The target is a polymerase nucleotidyl transferase domain-containing protein from Betaproteobacteria.

Target sequence: MLDLTPRQKAEVCAIVDAHLGRSRVRVFGSRAQRRAKPFSDLDLLVLGAPLGAALRGTLEEAFDESDLPFRVDIAEAALLSPAFRAAIEPQALPLG

Starting nanobody binder, numbered sequentially: QVKLEESGGGSVQAGGSLRLSCAASGHIDPGDAWGWFRQVPGKEREGVARISVGSGSTWYADSVRDRFTISQDNAKNTVYLQMNSLKLEDTAIYYCTLIKDKDGPGADEEWVWGQGTQVTVSS

Backbone model:
């Protein structure tokens, strides 16, 4: 269970589906561990191939223009160290 | 260590206005964010407004949208909350917070809190 209200989850899903599809995205960090504070970041893990600068910028802009009370921090699995991936993958949850 | 000092609270009649200020005495980074929270005794602290230091992007709770405005003056390390059209239900202790940018993906933010300032709205 993610630390997101239904309205917040719907907004995140709408943005992700418009550009990637939610099957490529997992949530980690405090919102996946049910310990987030109201303005805590939403940490997204993008699976598979790297996004590229244009798509990454488009996603960041879409989240910045959204009505979410937090910053959305996008981490790309293809760009993370193996050690970091091993640390976060067990806790990562599907967007749903 | 960053310290926060709120000012501007007080008593006002419904329909009136107040402006809260909060000054930081330490370093503020573009990745940081300012927040205002409020708390009515016996209830949970709730987020009121947030502004990103670097981008200036804002967020407001539905209960205050279009009545409250968060703004910042980076030269003075100061955040403001302009509260217009005040209602009885806006009575609360208001806290400013500085949310320090986290150290990497998935890390927790460090939250620095002010002491709080009372806002009392009367009919």
């Amino acid at each position: 269970m993610l630390d997101l209200t239904p309205r917040q989850k719907a907004e995140v899903c709408a943005i992700v589906d418009a550009h990637l599809g939610r099957s490529r995205v997992r949530v980690f960090g405090s919102r996946a561990q049910r310990r987030a504070k109201p303005f805590s970041d939403l940490d997204l893990l993008v699976l598979g191939a790297p996004l590229g600068a244009a798509l990454r910028g488009t996603l960041e802009e879409a989240f910045d223009e959204s009505d979410l009370p937090f910053r959305v921090d996008i981490a790309e699995a293809a760009l993370l160290s193996p050690a970091f991936r091993a640390a976060i993958e067990p806790q990562a949850l599907p967007l749903g | 260590q960053v310290k926060l000092e709120e000012s501007g609270g007080g008593s006002v009649q419904a329909g009136g206005s107040l402006r809260l200020s909060c000054a930081a005495s330490g370093h503020i980074d573009p990745g940081d964010a300012w927040g205002w929270f409020r708390q009515v005794p016996g209830k949970e602290r709730e987020g009121v407004a947030r502004i990103s230091v670097g981008s200036g992007s804002t967020w407001y709770a539905d209960s205050v949208r279009d009545r409250f405005t968060i703004s910042q003056d980076n030269a003075k390390n100061t955040v403001y909350l302009q509260m217009n059209s005040l209602k009885l239900e806006d009575t609360a202790i208001y806290y400013c917070t500085l949310i320090k940018d986290k150290d990497g993906p998935g890390a927790d933010e460090e939250w620095v809190w002010g002491q709080g300032t009372q806002v009392t709205v009367s009919s």

All structures and outcomes here are predictions, so experiments might tell a different story.

## Variant 1

Problem: Will editing Pro105 to Tyr and Trp111 to Tyr let the binder engage the target more strongly?

Solution: No, predicted binding is far weaker, so the starting design remains the reference. Originally, Pro105 rests against target Phe28 and Phe84, and Trp111 against target Lys37 and Phe39. The variant has no reliable pose to explain the loss.

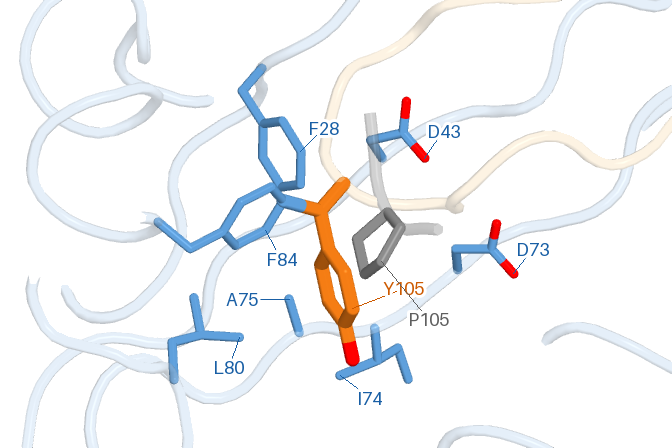
Pro105 to Tyr near target Phe28 and Phe84, with the old side chain gray, the new orange and target residues blue. Dashes in these pictures mark polar contacts in a single prediction; the discussion ignores those that don't recur across predictions.

## Variant 2

Problem: True or false: editing Arg50 to Met and Gly106 to Val changes binding very little.

Solution: False; predicted binding deteriorates sharply. In the reference, Arg50 touches target Phe39, and Gly106's backbone hydrogen-bonds to target Asp43. Valine may crowd that bond, though the variant's placement is uncertain.

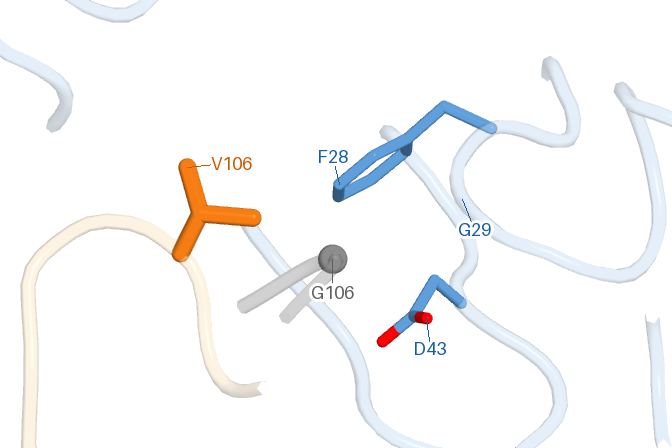
Gly106 to Val, overlaid on the reference pose near target Asp43.

## Variant 3

Problem: Does editing Asp101 to Gln and Gly104 to Tyr favour or disfavour binding?

Solution: It favours predicted binding, making this the new reference. Position 101 loses its salt bridge to target Arg71, while Tyr104 reaches target Phe84, where glycine made no lasting contact. Aromatic packing plausibly outweighs the lost bridge, although neither edit is tested alone.

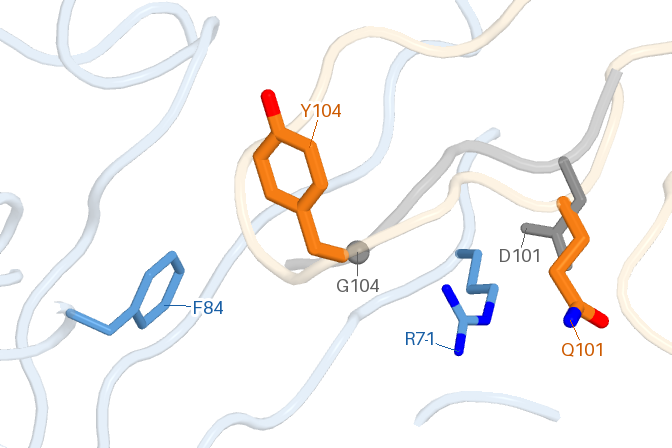
Asp101 to Gln and Gly104 to Tyr, with target Arg71 and Phe84.

## Variant 4

Problem: Will Glu109 to Asn and Trp111 to Phe strengthen binding?

Solution: Yes, predicted binding is stronger, and both edits join the reference. Glu109 puts a negative charge beside target Asp41. Neutral asparagine keeps the hydrogen bond to that residue's backbone and adds one to its side chain, probably trading repulsion for attraction. Phe111 retains the packing against target Lys37 and Phe39, and may also contribute.

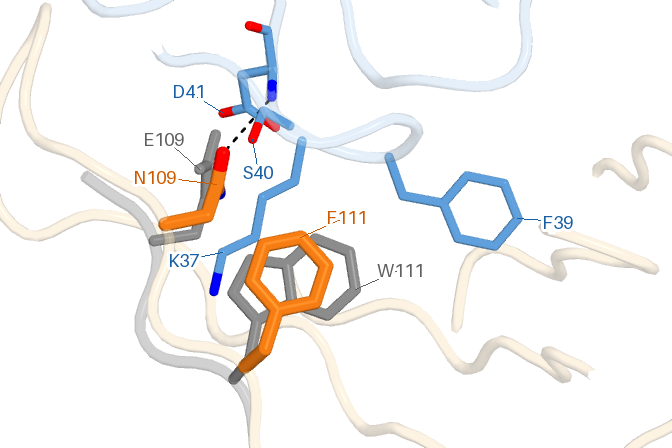
Glu109 to Asn and Trp111 to Phe, with target Lys37, Phe39 and Asp41.

## Variant 5

Problem: True or false: Arg50 to Leu, Ile99 to Trp and Pro105 to Ile hardly affect binding.

Solution: False; modelled binding falls steeply. Arg50 and Ile99 normally meet target Phe39, and Pro105 meets target Phe28 and Phe84. No dependable pose emerges, but the hydrophobic replacements may simply have unsuitable shapes.

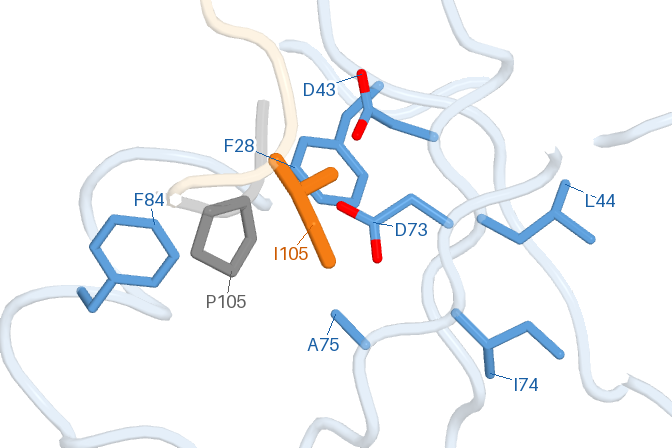
Pro105 to Ile, overlaid on the reference pose near target Phe28 and Phe84.

## Variant 6

Problem: Do Arg50 to Lys, Gly106 to Glu and Asn109 to Leu help or hinder binding?

Solution: They greatly hinder predicted binding. Without a trustworthy pose, chemistry offers only clues: leucine cannot reproduce Asn109's side-chain hydrogen bonding to target Asp41, and Glu106 could repel target Asp43.

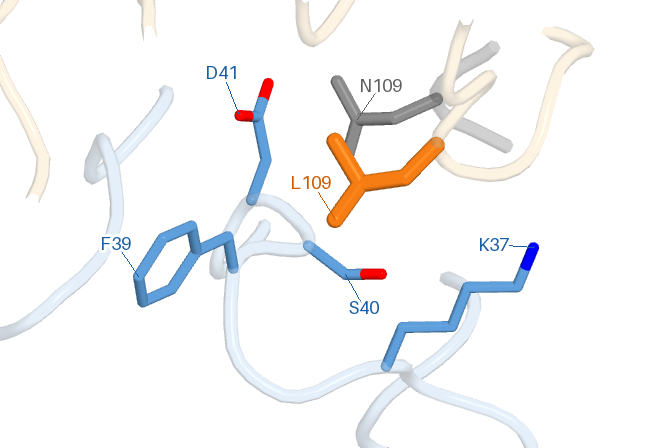
Asn109 to Leu, overlaid on the reference pose near target Asp41.

## Variant 7

Problem: Will Ser52 to Asn, Pro105 to Tyr and Asn109 to Thr tighten binding?

Solution: No, computed binding is much weaker. Asn52 gains a hydrogen bond to target Asp64, and Tyr105 touches more surface than proline. However, Tyr104 leaves target Phe84, and Thr109 lacks the bond to target Asp41's side chain. The added contacts apparently cannot compensate.

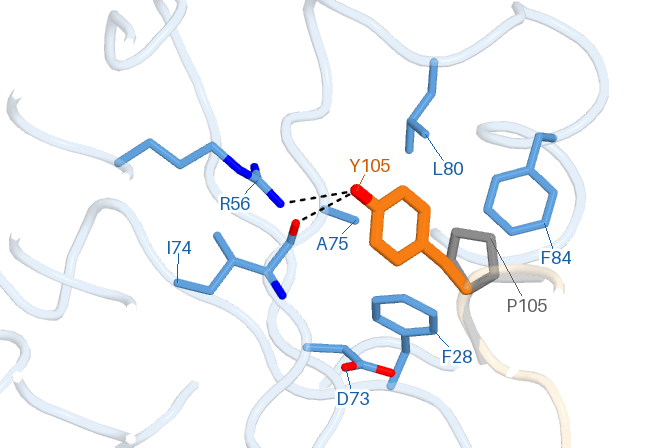
Pro105 to Tyr, with target Phe28, Arg56, Ile74 and Phe84.

## Variant 8

Problem: True or false: Ser55 to Tyr and Pro105 to Asp leave binding much the same.

Solution: False; predicted binding is far poorer. Tyr55 only grazes target Asp64, serine's hydrogen-bond partner. Asp105 gives up most of proline's packing, as might be expected of a charge beside aromatic rings. Binder Lys102 also loses its salt bridges to target Asp41 and Asp73.

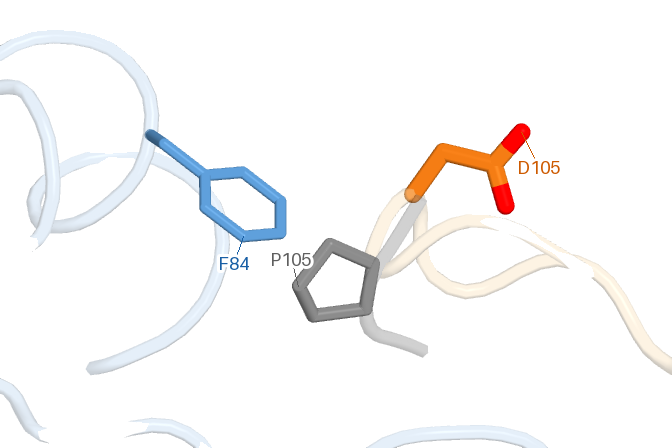
Pro105 to Asp near target Phe84, with the old binder overlaid on the new pose.

## Variant 9

Problem: Do Ser55 to His, Trp59 to Arg and Gly106 to Asn favour or disfavour binding?

Solution: They strongly disfavour modelled binding. Trp59's broad ring lies against target Phe39, Asp67, Leu68 and Pro69. Arginine probably suits this largely nonpolar patch poorly, though the new contacts cannot be established.

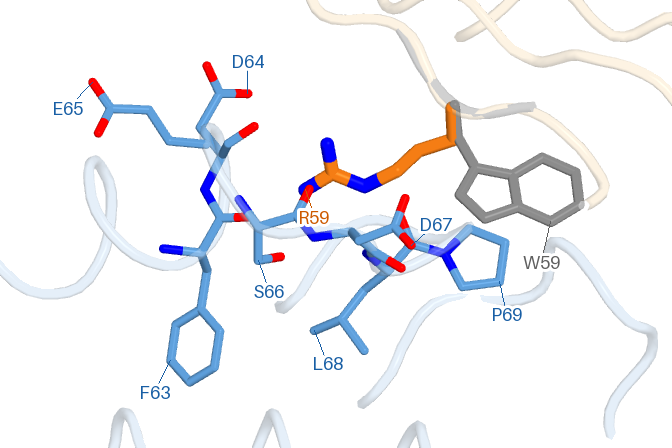
Trp59 to Arg, overlaid on the reference pose near target Leu68 and Pro69.

## Variant 10

Problem: Will Ser52 to Gly, Pro105 to Val and Phe111 to Trp give a firmer hold?

Solution: No, the predicted hold is far weaker. Val105 keeps target Phe28 but trades Phe84 for Asp43, seemingly a poor partner for a nonpolar group. Positions 52 and 111 show no contact changes, while hydrogen bonds from binder Ser57 and Asn109 disappear.

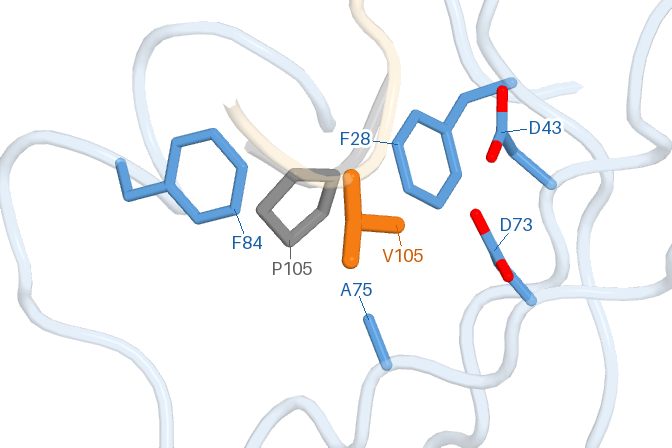
Pro105 to Val, with target Phe28, Asp43 and Phe84.

## Variant 11

Problem: True or false: Asn109 to Thr and Phe111 to Met make little difference.

Solution: False; computed binding worsens greatly. Thr109 bonds to target Asp41's backbone but misses its side chain. Met111 still touches target Lys37 and Phe39, though without an aromatic ring. Either difference could matter.

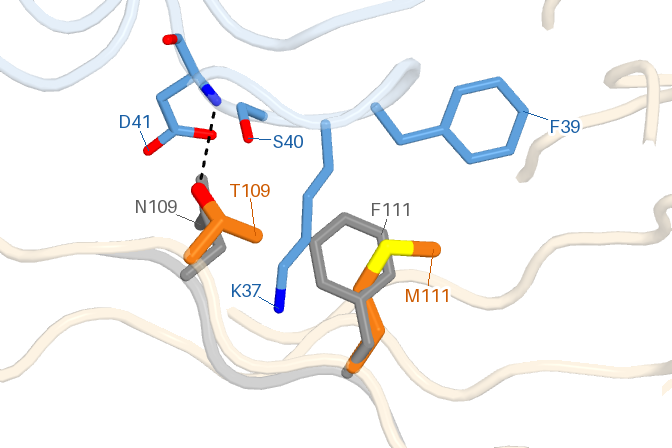
Asn109 to Thr and Phe111 to Met, with target Lys37, Phe39 and Asp41.

## Variant 12

Problem: Do Ser55 to Arg and Gly106 to Arg help or hurt binding?

Solution: They hurt predicted binding badly. Arg55 turns a hydrogen bond with target Asp64 into a salt bridge, but Arg106 exchanges the backbone bond to target Asp43 for contact with Ile88. Binder Lys102 and Tyr104 lose contacts too, suggesting a disturbed CDR3 loop.

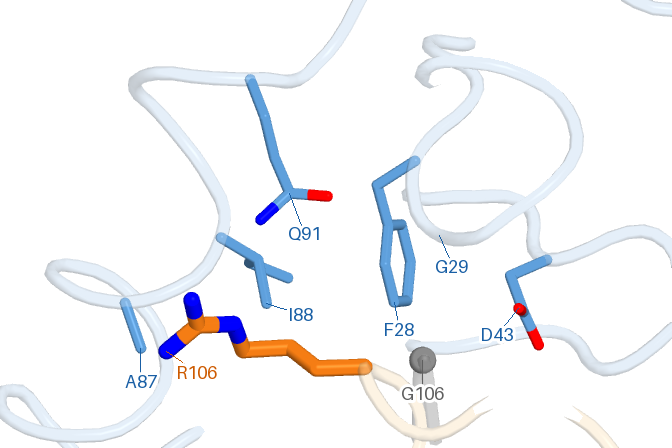
Gly106 to Arg, with target Asp43 and Ile88.

## Variant 13

Problem: Will Ser57 to Thr and Trp59 to Leu make the binder engage more strongly?

Solution: No, it is predicted to engage far less strongly, and its pose is unresolved. Threonine's extra methyl might disrupt Ser57's hydrogen bonds to target Asp64, while leucine would cover less of tryptophan's patch.

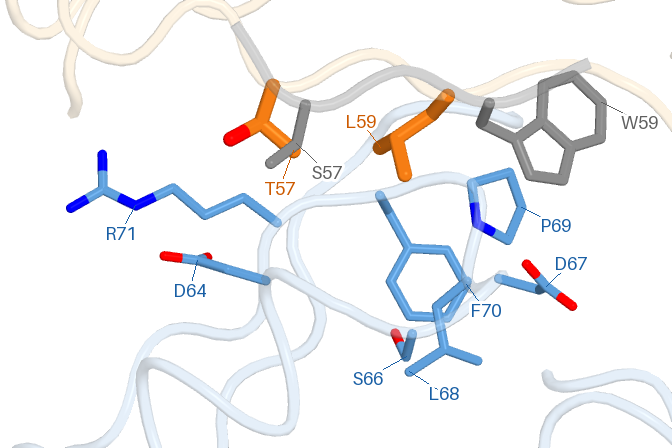
Ser57 to Thr and Trp59 to Leu, with target Asp64, Leu68 and Pro69.

## Variant 14

Problem: True or false: Ser57 to Tyr, Pro105 to Leu and Gly106 to Leu scarcely alter binding.

Solution: False; modelled binding drops sharply. Packing replaces the hydrogen bonds from Ser57 to target Asp64 and from Gly106 to target Asp43, and Leu105 misses target Phe84. New hydrogen bonds from binder Asp108 apparently fall short of repaying this.

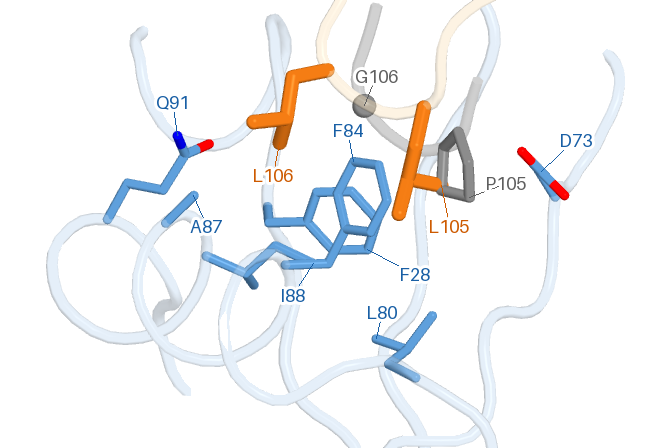
Pro105 to Leu and Gly106 to Leu, with target Phe28, Phe84 and Ile88.

## Variant 15

Problem: Do Pro30 to Asn, Gly31 to Pro and Asp103 to Pro favour or disfavour binding?

Solution: They favour predicted binding, and all join the reference. Contacts do not readily explain why: Gly31 only brushes target Arg71, and none of the replacements steadily touches the target. The prolines may stiffen their loops. Elsewhere, Asn109 gains packing against target Ser40, while binder Asp32 approaches the like-charged target Asp41.

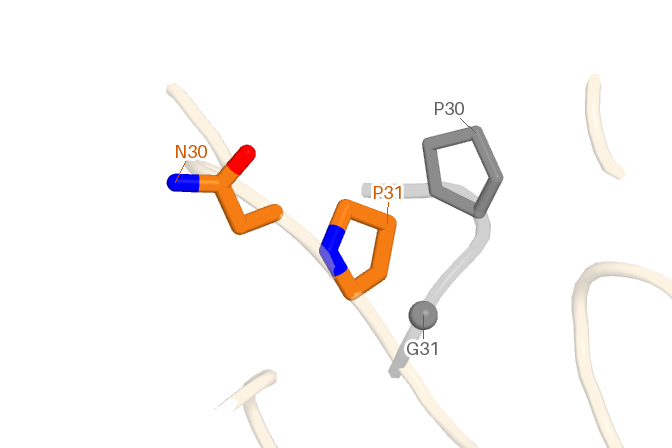
Pro30 to Asn and Gly31 to Pro, with the old binder overlaid on the new pose and no target residue nearby.

## Variant 16

Problem: Will Pro31 to Gly, Asn109 to Glu and Phe111 to Trp strengthen binding?

Solution: No, predicted binding weakens. Glu109 again places its charge beside target Asp41 and loses the side-chain hydrogen bond. That is a plausible cause, though not an isolated one; Trp111 keeps the same partners and Gly31 makes no steady contact.

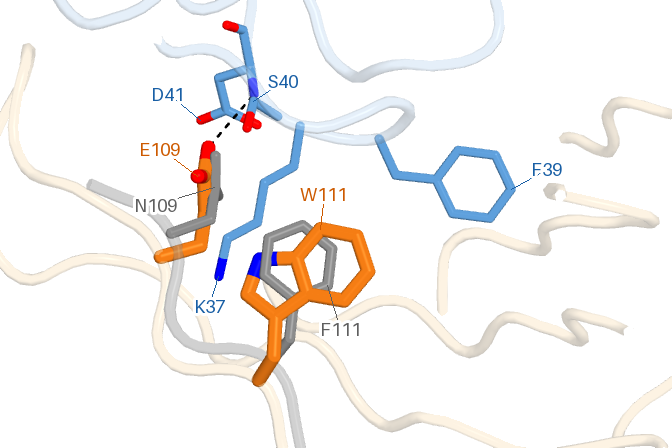
Asn109 to Glu and Phe111 to Trp, with target Phe39 and Asp41.

## Variant 17

Problem: True or false: Trp59 to Tyr, Lys102 to Arg and Pro105 to Arg change binding very little.

Solution: False; computed binding deteriorates severely, leaving no credible pose. Lys102 bridges target Asp41, Asp43 and Asp73, where arginine's wider tip may not fit. The other edits risk the nonpolar packing of Trp59 and Pro105.

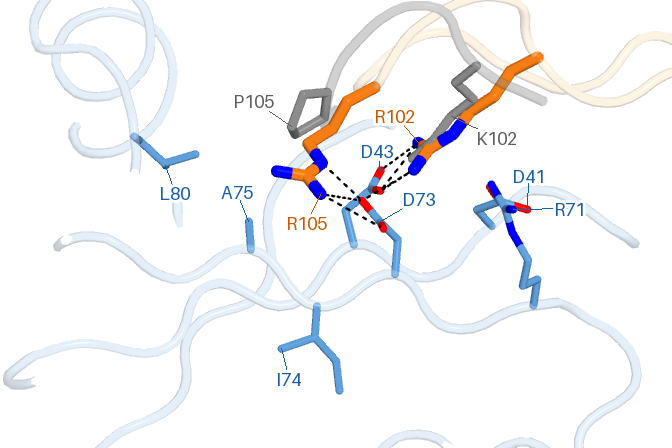
Lys102 to Arg and Pro105 to Arg, with target Asp41, Asp43 and Asp73.

## Variant 18

Problem: Do Gly35 to Phe and Gly106 to Arg help or hinder binding?

Solution: They greatly hinder predicted binding. The binder docks differently: position 35 moves from target Phe39 to Ala87, and position 106 from target Asp43 to Leu79 and Ser81. The reference pose may lack room for these larger residues.

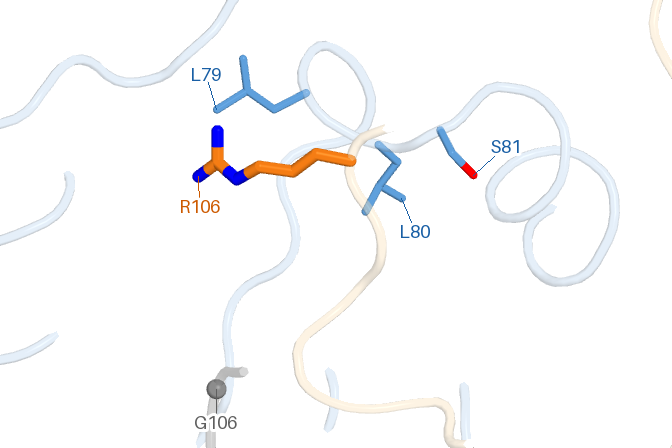
Gly106 to Arg near target Leu79 and Ser81, with the old binder overlaid on the new pose.

## What the predictions favour

Variant 15 is the best design, with far better predicted binding than the start. It combines its own edits with those of variants 3 and 4.

Final sequence: QVKLEESGGGSVQAGGSLRLSCAASGHIDNPDAWGWFRQVPGKEREGVARISVGSGSTWYADSVRDRFTISQDNAKNTVYLQMNSLKLEDTAIYYCTLIKQKPYPGADNEFVWGQGTQVTVSS

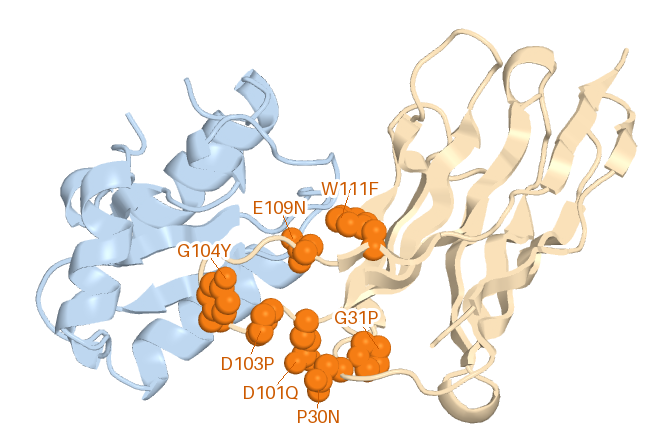
The final complex, with the target pale blue, the binder pale orange and changed side chains as orange spheres.

At the target's acidic cluster of Asp41, Asp43 and Asp73, the predictions favour a binder with positive Lys102, tiny Gly106 and neutral, hydrogen-bonding Asn109. Target Phe28 and Phe84 suit compact Pro105, with aromatic Tyr104 alongside. Around target Phe39, the binder supplies aromatic Phe37, Trp59 and Phe111, plus Arg50 and Ile99. Small, polar Ser55 and Ser57 bond to target Asp64, while binder Asp62, Arg65 and Asp108 add salt bridges.

The predictions argue against enlarging Gly106, replacing Pro105 or Trp59, or returning an acid to position 109. Because the edits come in groups, each preference is an inference, but new contacts repeatedly fail to make up for losing these established ones.